# Side-chain chemistry of a nanobody against a CopC domain

The target was a CopC domain-containing protein from Alphaproteobacteria: MKVKLGAGLVTAAFLCMSAGAAFAHSFLVDASPSAKDHVAASPKLVKLRFGGGVEAAYSTIAILGADGKTIVEGAKGAPDKPRELTLDAPDLAAGKYTVKYRVLSSDGHIVEGKYEFTVDAH

The starting binder was a 118-residue nanobody: EVQLLESGGGEVQPGGSLRLSCAASGFTVSDALLHWYRQAPGKQREWVSTIFPDGRTGYAESVKGRFTISRDNAKNTLYLQMSSLRAEDTAVYYCARDSLITKLIDVWGQGTLVTVKP

Predicted starting complex, target first:
């Protein structure tokens, strides 16, 4: 099962290419909040899940405001969840936000992307 | 000043071998996360291989079993041993340093050209 990654895209993925090689690098499989979500309240955290293992120490997730400024940045991993990274979120006002990530997969490949979500008023 | 300088590129026949070198200055290679990347004409730069400070290595699927990343701490130099070369390996090869502080590649070499003749 092979996956193509586009530049700057979040991909929930099925492998698309028939080269037959095992998939060796991580890509984003799931996110909470996910791309284009409208959430009723400020999320407690951003959670990203990848197709393979990730190195939290070499990785970062950022939440950017509508002005492009970084609100919060970091990455936490857990030994029992080697494919997941989290970032605790501060209390976010209603508005549009960008999640930007740069993640080092456990084989050394860099996976980057960004997506937006919206915190609805009320 | 932190610098990376590649050498060892050249022309080679299909099935041949080359060893690329990347001399580092301003930091110790054994303390760093180091990559090889390549860029074929008309294509985006693509990841080839990585060596971690702890000595773990990783490879792109297209080069696994044919390329070996290594370092020589006494010479402060990163290497890429390439064997069983194919036409699709033709590219400019770059070494790069990843930064634990900035979480970005913060130093690139200028590149060395590898040409595998048809």
């Amino acid at each position: 099962m092979k996956v193509k990654l586009g530049a700057g895209l979040v991909t929930a993925a099925f492998l698309c290419m028939s080269a037959g090689a095992a998939f060796a690098h991580s890509f984003l499989v799931d996110a909470s909040p996910s791309a284009k979500d409208h959430v009723a309240a400020s999320p407690k955290l951003v959670k990203l899940r990848f197709g393979g293992g990730v190195e939290a120490a070499y990785s970062t997730i950022a939440i950017l405001g509508a002005d492009g400024k970084t609100i919060v940045e970091g990455a936490k991993g857990a030994p029992d969840k080697p494919r997941e990274l989290t970032l605790d979120a501060p209390d976010l006002a209603a508005g549009k936000y960008t999640v930007k990530y740069r993640v080092l997969s456990s084989d050394g490949h860099i996976v980057e992307g960004k997506y937006e979500f919206t915190v609805d008023a009320h | 000043e932190v610098q990376l300088l590649e050498s060892g590129g050249g022309e080679v026949q299909p099935g041949g071998s080359l060893r690329l070198s990347c001399a580092a200055s301003g930091f110790t290679v054994s303390d760093a996360l180091l990559h090889w990347y390549r860029q074929a004409p008309g294509k985006q730069r693509e990841w080839v291989s990585t060596i971690f400070p702890d000595g773990r290595t990783g490879y792109a699927e297209s080069v696994k079993g044919r390329f070996t990343i290594s370092r020589d701490n006494a010479k402060n130099t990163l290497y890429l041993q390439m064997s069983s070369l194919r036409a699709e390996d033709t590219a400019v090869y770059y070494c790069a340093r990843d930064s634990l502080i900035t979480k970005l590649i913060d130093v690139w070499g200028q590149g060395t050209l590898v040409t595998v003749k048809p």

Numbering runs sequentially along each chain, without an antibody scheme. Every structure and every effect on binding here was computed rather than measured.

The site combined target loop residues, notably Glu55, Ala57, Tyr58 and Asp107, with strand residues including Thr60, Arg102, Leu104, Gly108 and Ile110. The nanobody's CDR2 and framework Trp47 gathered around target Gly108, with binder Arg56 forming a salt bridge to target Glu55. CDR3 reached from target Tyr58 to Arg102 and Ile110.

All substitutions were in the binder. Each variant was compared with the parent sequence, meaning the best design up to that point.

## Variant 1

Phe52→Gln/Asp98→Tyr replaced a CDR2 ring lying against target Glu55, Leu104, Asp107 and Gly108, and a CDR3 carboxylate paired with target Arg102. The pair rendered the binder far less potent in the prediction. No reliable pose emerged, so lost packing and lost charge pairing were both possible causes.

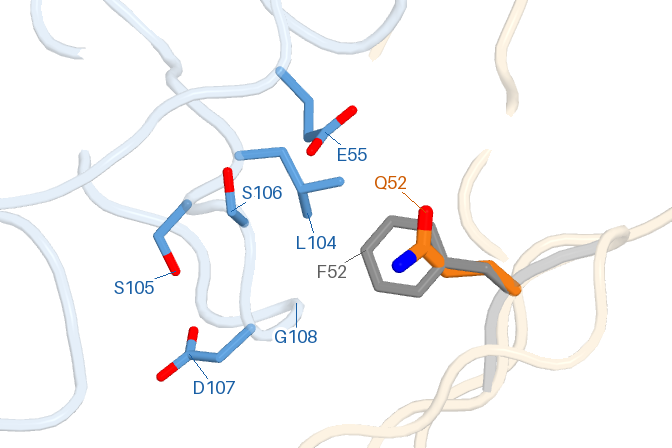
Phe52→Gln near target Glu55 and Leu104, with the old side chain gray, the new one orange and target residues blue. In every panel, a dashed line is a polar contact in that particular model; a bond that most other predictions lack is treated as absent in the text.

## Variant 2

Leu33→Ile/Ile105→Trp changed the aliphatic residues touching target Tyr58 and Ile110, respectively. Predicted binding was much lower. The complex could not be modelled confidently, although an indole may have been too bulky for the space isoleucine filled.

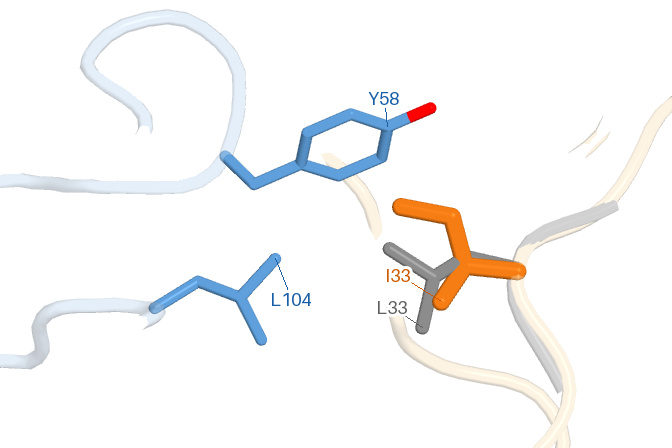
Leu33→Ile beside target Tyr58 and Leu104.

## Variant 3

Gly58→Arg/Leu104→Arg altered residues that only grazed target Asp107 and Arg102, respectively. Modelled engagement intensified, and this became the parent sequence.

In a shifted pose, binder Arg58 hydrogen-bonded to the target Ser106 backbone and lay against Asp107 and Gly108, while binder Thr50 lost its hold on Gly108. Binder Arg104 sat near the like-charged target Lys100, so Arg58 looked the likelier contributor, though neither was tested alone.

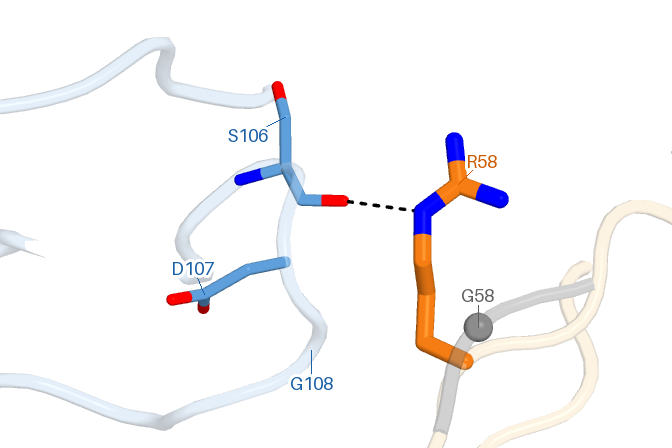
Gly58→Arg with target Ser106, Asp107 and Gly108.

## Variant 4

Leu33→Met/Lys103→Glu replaced a leucine touching target Tyr58 and Leu104, and a lysine that lay along target Tyr58 and Thr60 and made a backbone hydrogen bond to Arg102. The pair greatly weakened the predicted interaction. No dependable pose was found, but reversing the charge at so well-connected a position was a plausible cause.

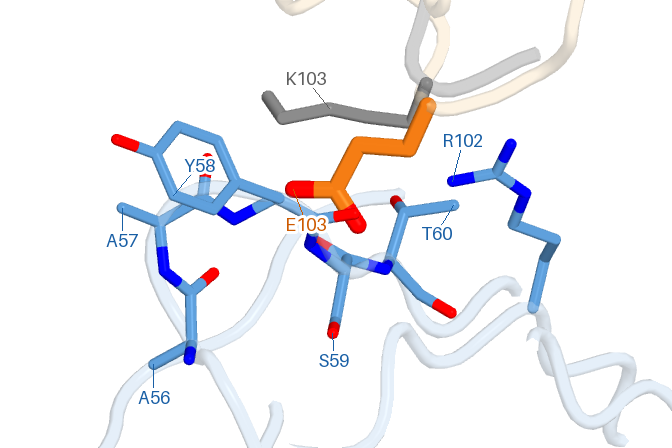
Lys103→Glu among target Tyr58, Thr60 and Arg102.

## Variant 5

Phe52→Lys/Lys103→Asn exchanged that same lysine and the ring contacting target Glu55, Tyr58 and Leu104. This left the binder far less potent by computation. Its placement was uncertain; presumably neither polar replacement reproduced the original nonpolar packing.

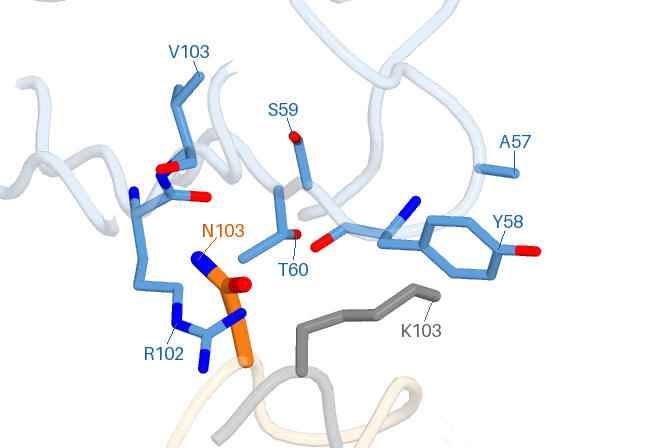
Lys103→Asn near target Tyr58, Thr60 and Arg102.

## Variant 6

Arg58→Glu/Asp98→Phe replaced the arginine bonded to target Ser106 and the aspartate paired with target Arg102. Computed binding was much lower.

The pose moved, and although binder Phe98 reached target Tyr58, Leu104 and Ile110, binder Leu33 and Phe52 both lost contact with that leucine. Binder Glu58 touched target Ser106 without the hydrogen bond, and its charge may have been unwelcome near target Asp107.

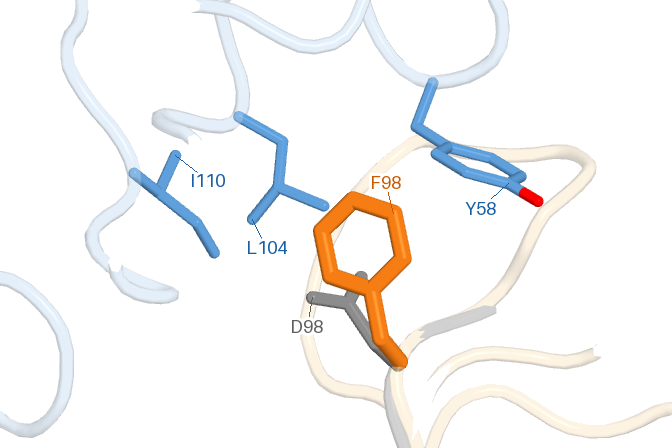
Asp98→Phe with target Tyr58, Leu104 and Ile110.

## Variant 7

Phe52→Leu/Arg58→Leu put leucines in place of the ring on target Leu104 and the arginine along target Ser106 to Gly108. Predicted engagement waned sharply. No convincing complex resulted, perhaps because leucine offers neither a flat aromatic face nor a side-chain hydrogen bond.

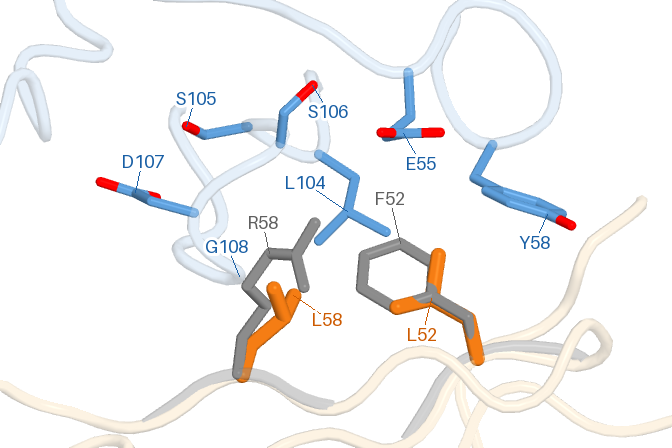
Phe52→Leu/Arg58→Leu near target Glu55, Leu104 and Ser106.

## Variant 8

Arg58→Gly/Leu100→Ala removed the arginine bonded to target Ser106 and shortened a leucine resting on target Tyr58. Together they strengthened the modelled interaction, giving a new parent sequence that carried Ala100 and Arg104.

Binder Ala100 still touched target Tyr58, binder Thr50 regained its hydrogen bond to the target Gly108 backbone, and binder Trp47 returned to target Asp107. The smaller side chains may have let the nanobody seat more closely.

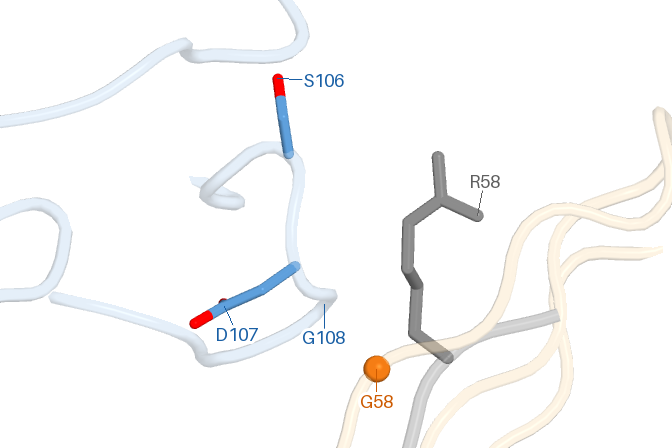
Arg58→Gly beside target Ser106, Asp107 and Gly108.

## Variant 9

Ala100→Leu/Ile105→Pro restored leucine beside target Tyr58 and replaced the isoleucine on target Ile110. The binder was predicted to be less potent.

Binder Leu100 kept the tyrosine contact, but Pro105 merely brushed target Arg102, and the pose shifted. Lost aliphatic packing or proline's backbone constraint could have been responsible, as could the larger residue at 100.

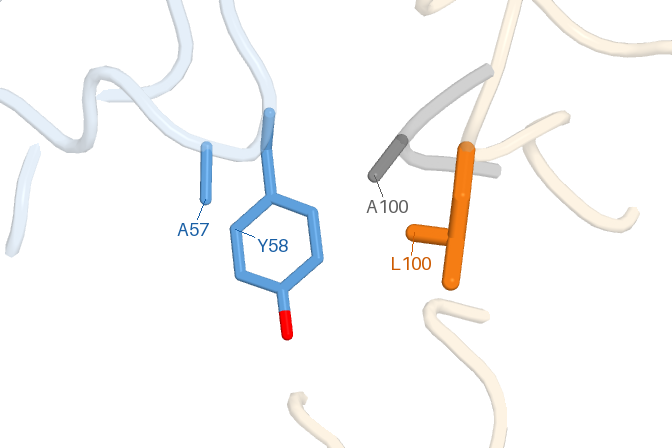
Ala100→Leu with target Ala57 and Tyr58.

## Variant 10

Ser99→Tyr/Lys103→Leu changed a serine that scarcely reached target Tyr58, and the lysine, now also hydrogen-bonded to the target Ala57 backbone. Expected binding was far lower. The pose was unresolved, but leucine lacks lysine's hydrogen-bonding amine, and the added tyrosine might have crowded the loop.

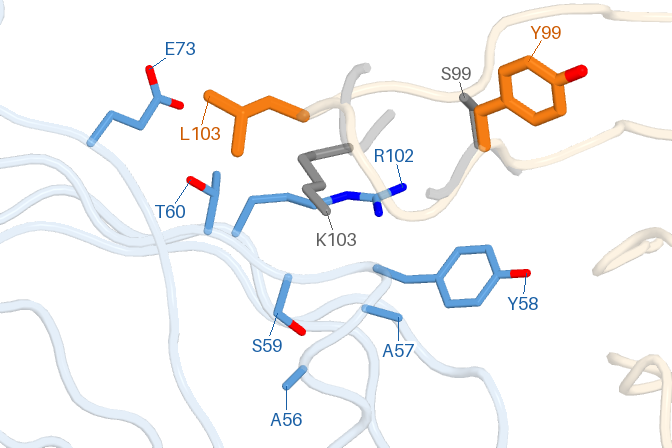
Ser99→Tyr/Lys103→Leu near target Ala57, Tyr58 and Thr60.

## Variant 11

Phe52→Arg/Asp98→Tyr replaced the ring spanning target Glu55, Leu104 and Ser106 to Gly108, and the aspartate contacting target Tyr58 and Arg102. Computed engagement waned.

Binder Arg52 formed a salt bridge with target Glu55 and hydrogen bonds to the Ser105 and Ser106 backbone. Binder Tyr98 bonded to the target Tyr58 backbone and touched Ile110. Apparently these gains did not repay the lost ring packing and original salt bridge.

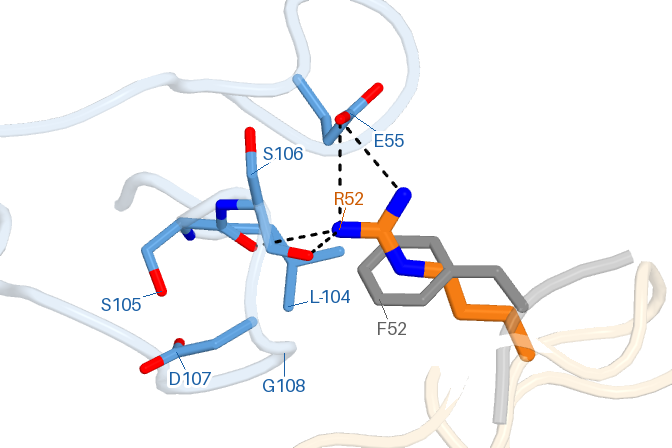
Phe52→Arg with target Glu55, Ser105 and Ser106.

## Variant 12

Ser30→Arg/Phe52→Leu altered a CDR1 serine with no lasting target contact and the ring over target Leu104 and Gly108. This greatly weakened the computed interaction. There was no trustworthy pose, but with the serine outside the interface, suspicion fell mainly on losing phenylalanine.

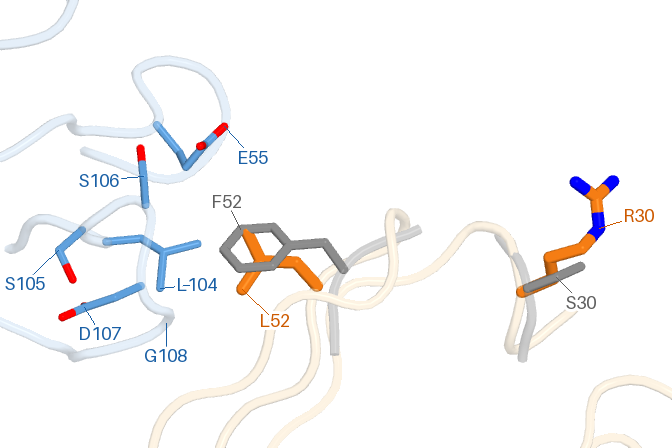
Ser30→Arg/Phe52→Leu, shown with target Glu55, Leu104 and Gly108.

## Variant 13

Thr50→Tyr/Arg104→Gly replaced the threonine bonded to target Gly108 and an arginine skimming target Arg102. The pair made the binder much less potent in the model. No pose was credible; tyrosine may not have fitted so near the target backbone, and glycine may have loosened CDR3.

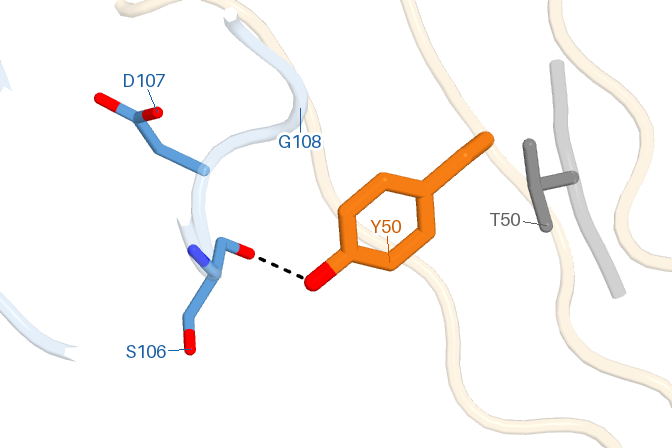
Thr50→Tyr near target Ser106, Asp107 and Gly108.

## Variant 14

Thr50→His/Lys103→Ser changed the residues hydrogen-bonded to the target backbone at Gly108 and Ala57, respectively. Predicted binding fell steeply. The binder could not be placed reliably, possibly because two separate anchoring points were disturbed at once.

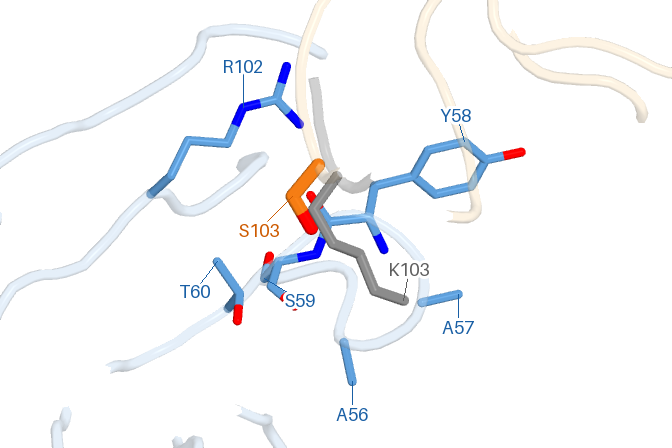
Lys103→Ser beside target Ala57, Tyr58 and Thr60.

## Variant 15

His35→Tyr/Asp98→Ser replaced a histidine at the fringe of target Leu104, Gly108 and Ile110, and the aspartate paired with target Arg102. Modelled engagement persisted essentially unchanged, and the parent sequence was kept.

Binder Tyr35 rested against target Ile110, while binder Ser98 had no stable partner. Either the salt bridge was worth little or the new contacts offset its loss.

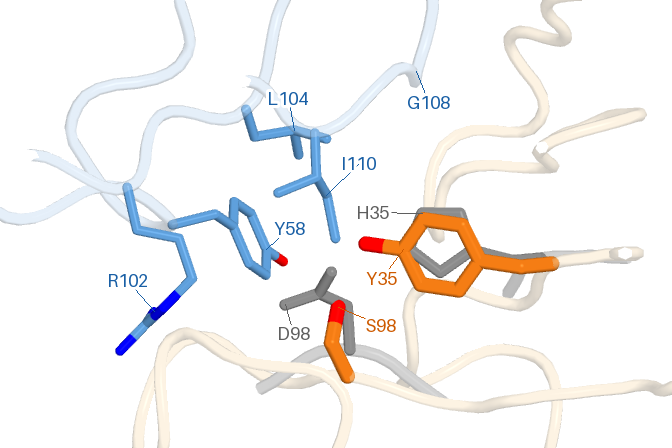
His35→Tyr/Asp98→Ser with target Arg102, Leu104 and Ile110.

## Variant 16

Phe52→Leu/Ala100→Pro changed the ring on target Leu104 and the alanine on target Tyr58. The substitutions severely weakened the predicted interaction and left no clear pose. Proline may have distorted CDR3, but every variant carrying Leu52 had fared similarly, which pointed to the missing ring.

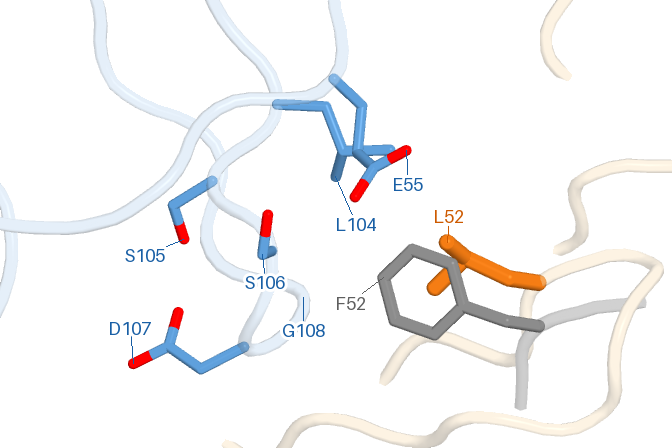
Phe52→Leu near target Glu55, Leu104 and Gly108.

## Variant 17

Leu33→Ile/Asp98→Asn made conservative changes to two residues touching target Tyr58, the aspartate also pairing with target Arg102. They rendered the binder less potent by prediction.

Both replacements still touched the tyrosine, but the salt bridge disappeared and binder Phe52 lost target Leu104. Asparagine probably gave up the charge without adding useful packing, although isoleucine's different branching may also have mattered.

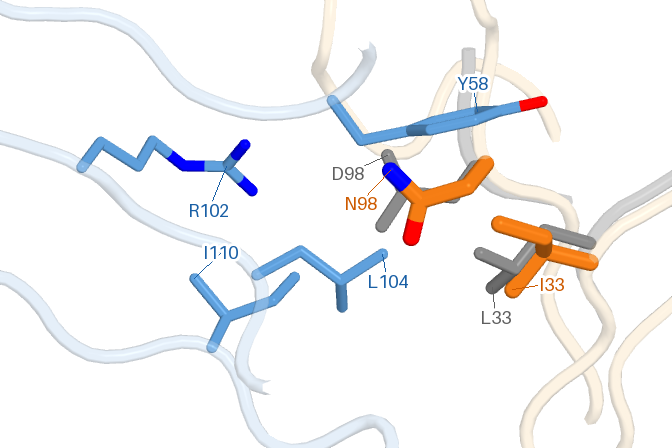
Leu33→Ile/Asp98→Asn among target Tyr58, Arg102 and Leu104.

## Variant 18

Asp31→Thr/Asp98→Leu replaced one aspartate with no consistent target contact and another contacting target Tyr58 and Arg102. Predicted binding was higher, and both substitutions were kept.

Binder Leu98 nestled against target Tyr58, Leu104 and Ile110, and binder Trp47 gained a hydrogen bond to the target Gly108 backbone. Binder Thr31 stayed off the interface. Covering this hydrophobic patch probably outweighed both the lost salt bridge and the approach of binder Arg104 to the like-charged target Arg102.

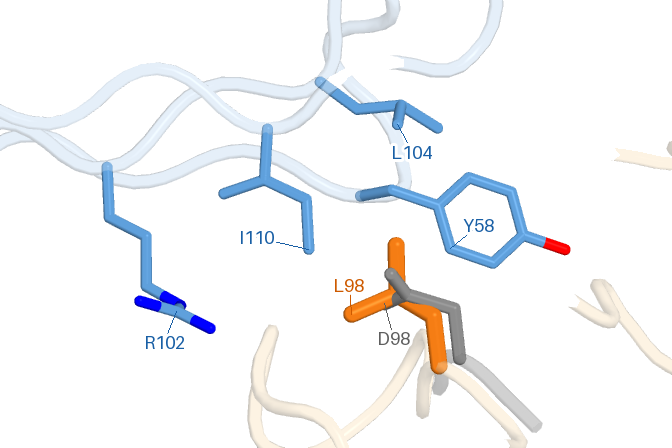
Asp98→Leu with target Tyr58, Arg102, Leu104 and Ile110.

## What this target wants from a binder

The best design, predicted to bind far better than the start and with a confidently modelled interface, carried Asp31→Thr/Asp98→Leu/Leu100→Ala/Leu104→Arg: EVQLLESGGGEVQPGGSLRLSCAASGFTVSTALLHWYRQAPGKQREWVSTIFPDGRTGYAESVKGRFTISRDNAKNTLYLQMSSLRAEDTAVYYCARLSAITKRIDVWGQGTLVTVKP

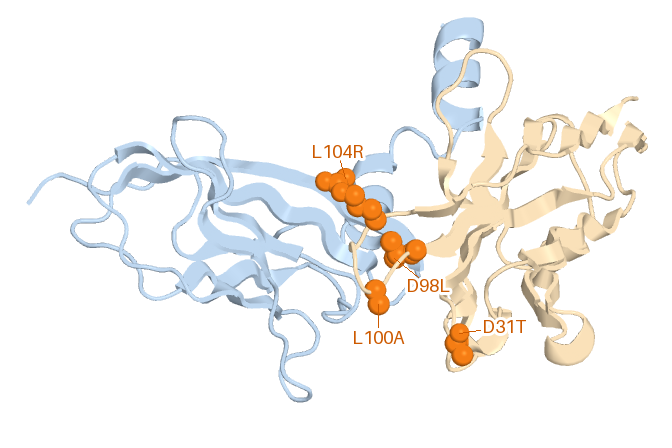
The final complex, with the target pale blue, the binder pale orange and side chains differing from the start as orange spheres.

The predictions favored hydrophobic cover over target Tyr58, Leu104 and Ile110, supplied by an aromatic ring at binder position 52 and aliphatic side chains at 33, 98 and 105. Around that patch they favored hydrogen bonds to the target backbone from binder Trp47, Thr50 and Lys103, with binder Arg56 paired to target Glu55. Small residues sufficed at binder positions 58 and 100.

Because substitutions came in pairs, the preferences at single positions remained inferences. Still, the predictions argued against replacing binder Phe52 or Lys103, enlarging Thr50, or putting tryptophan or proline at 105. They did not require a salt bridge to target Arg102: the best design exchanged it for a leucine on the neighboring nonpolar surface.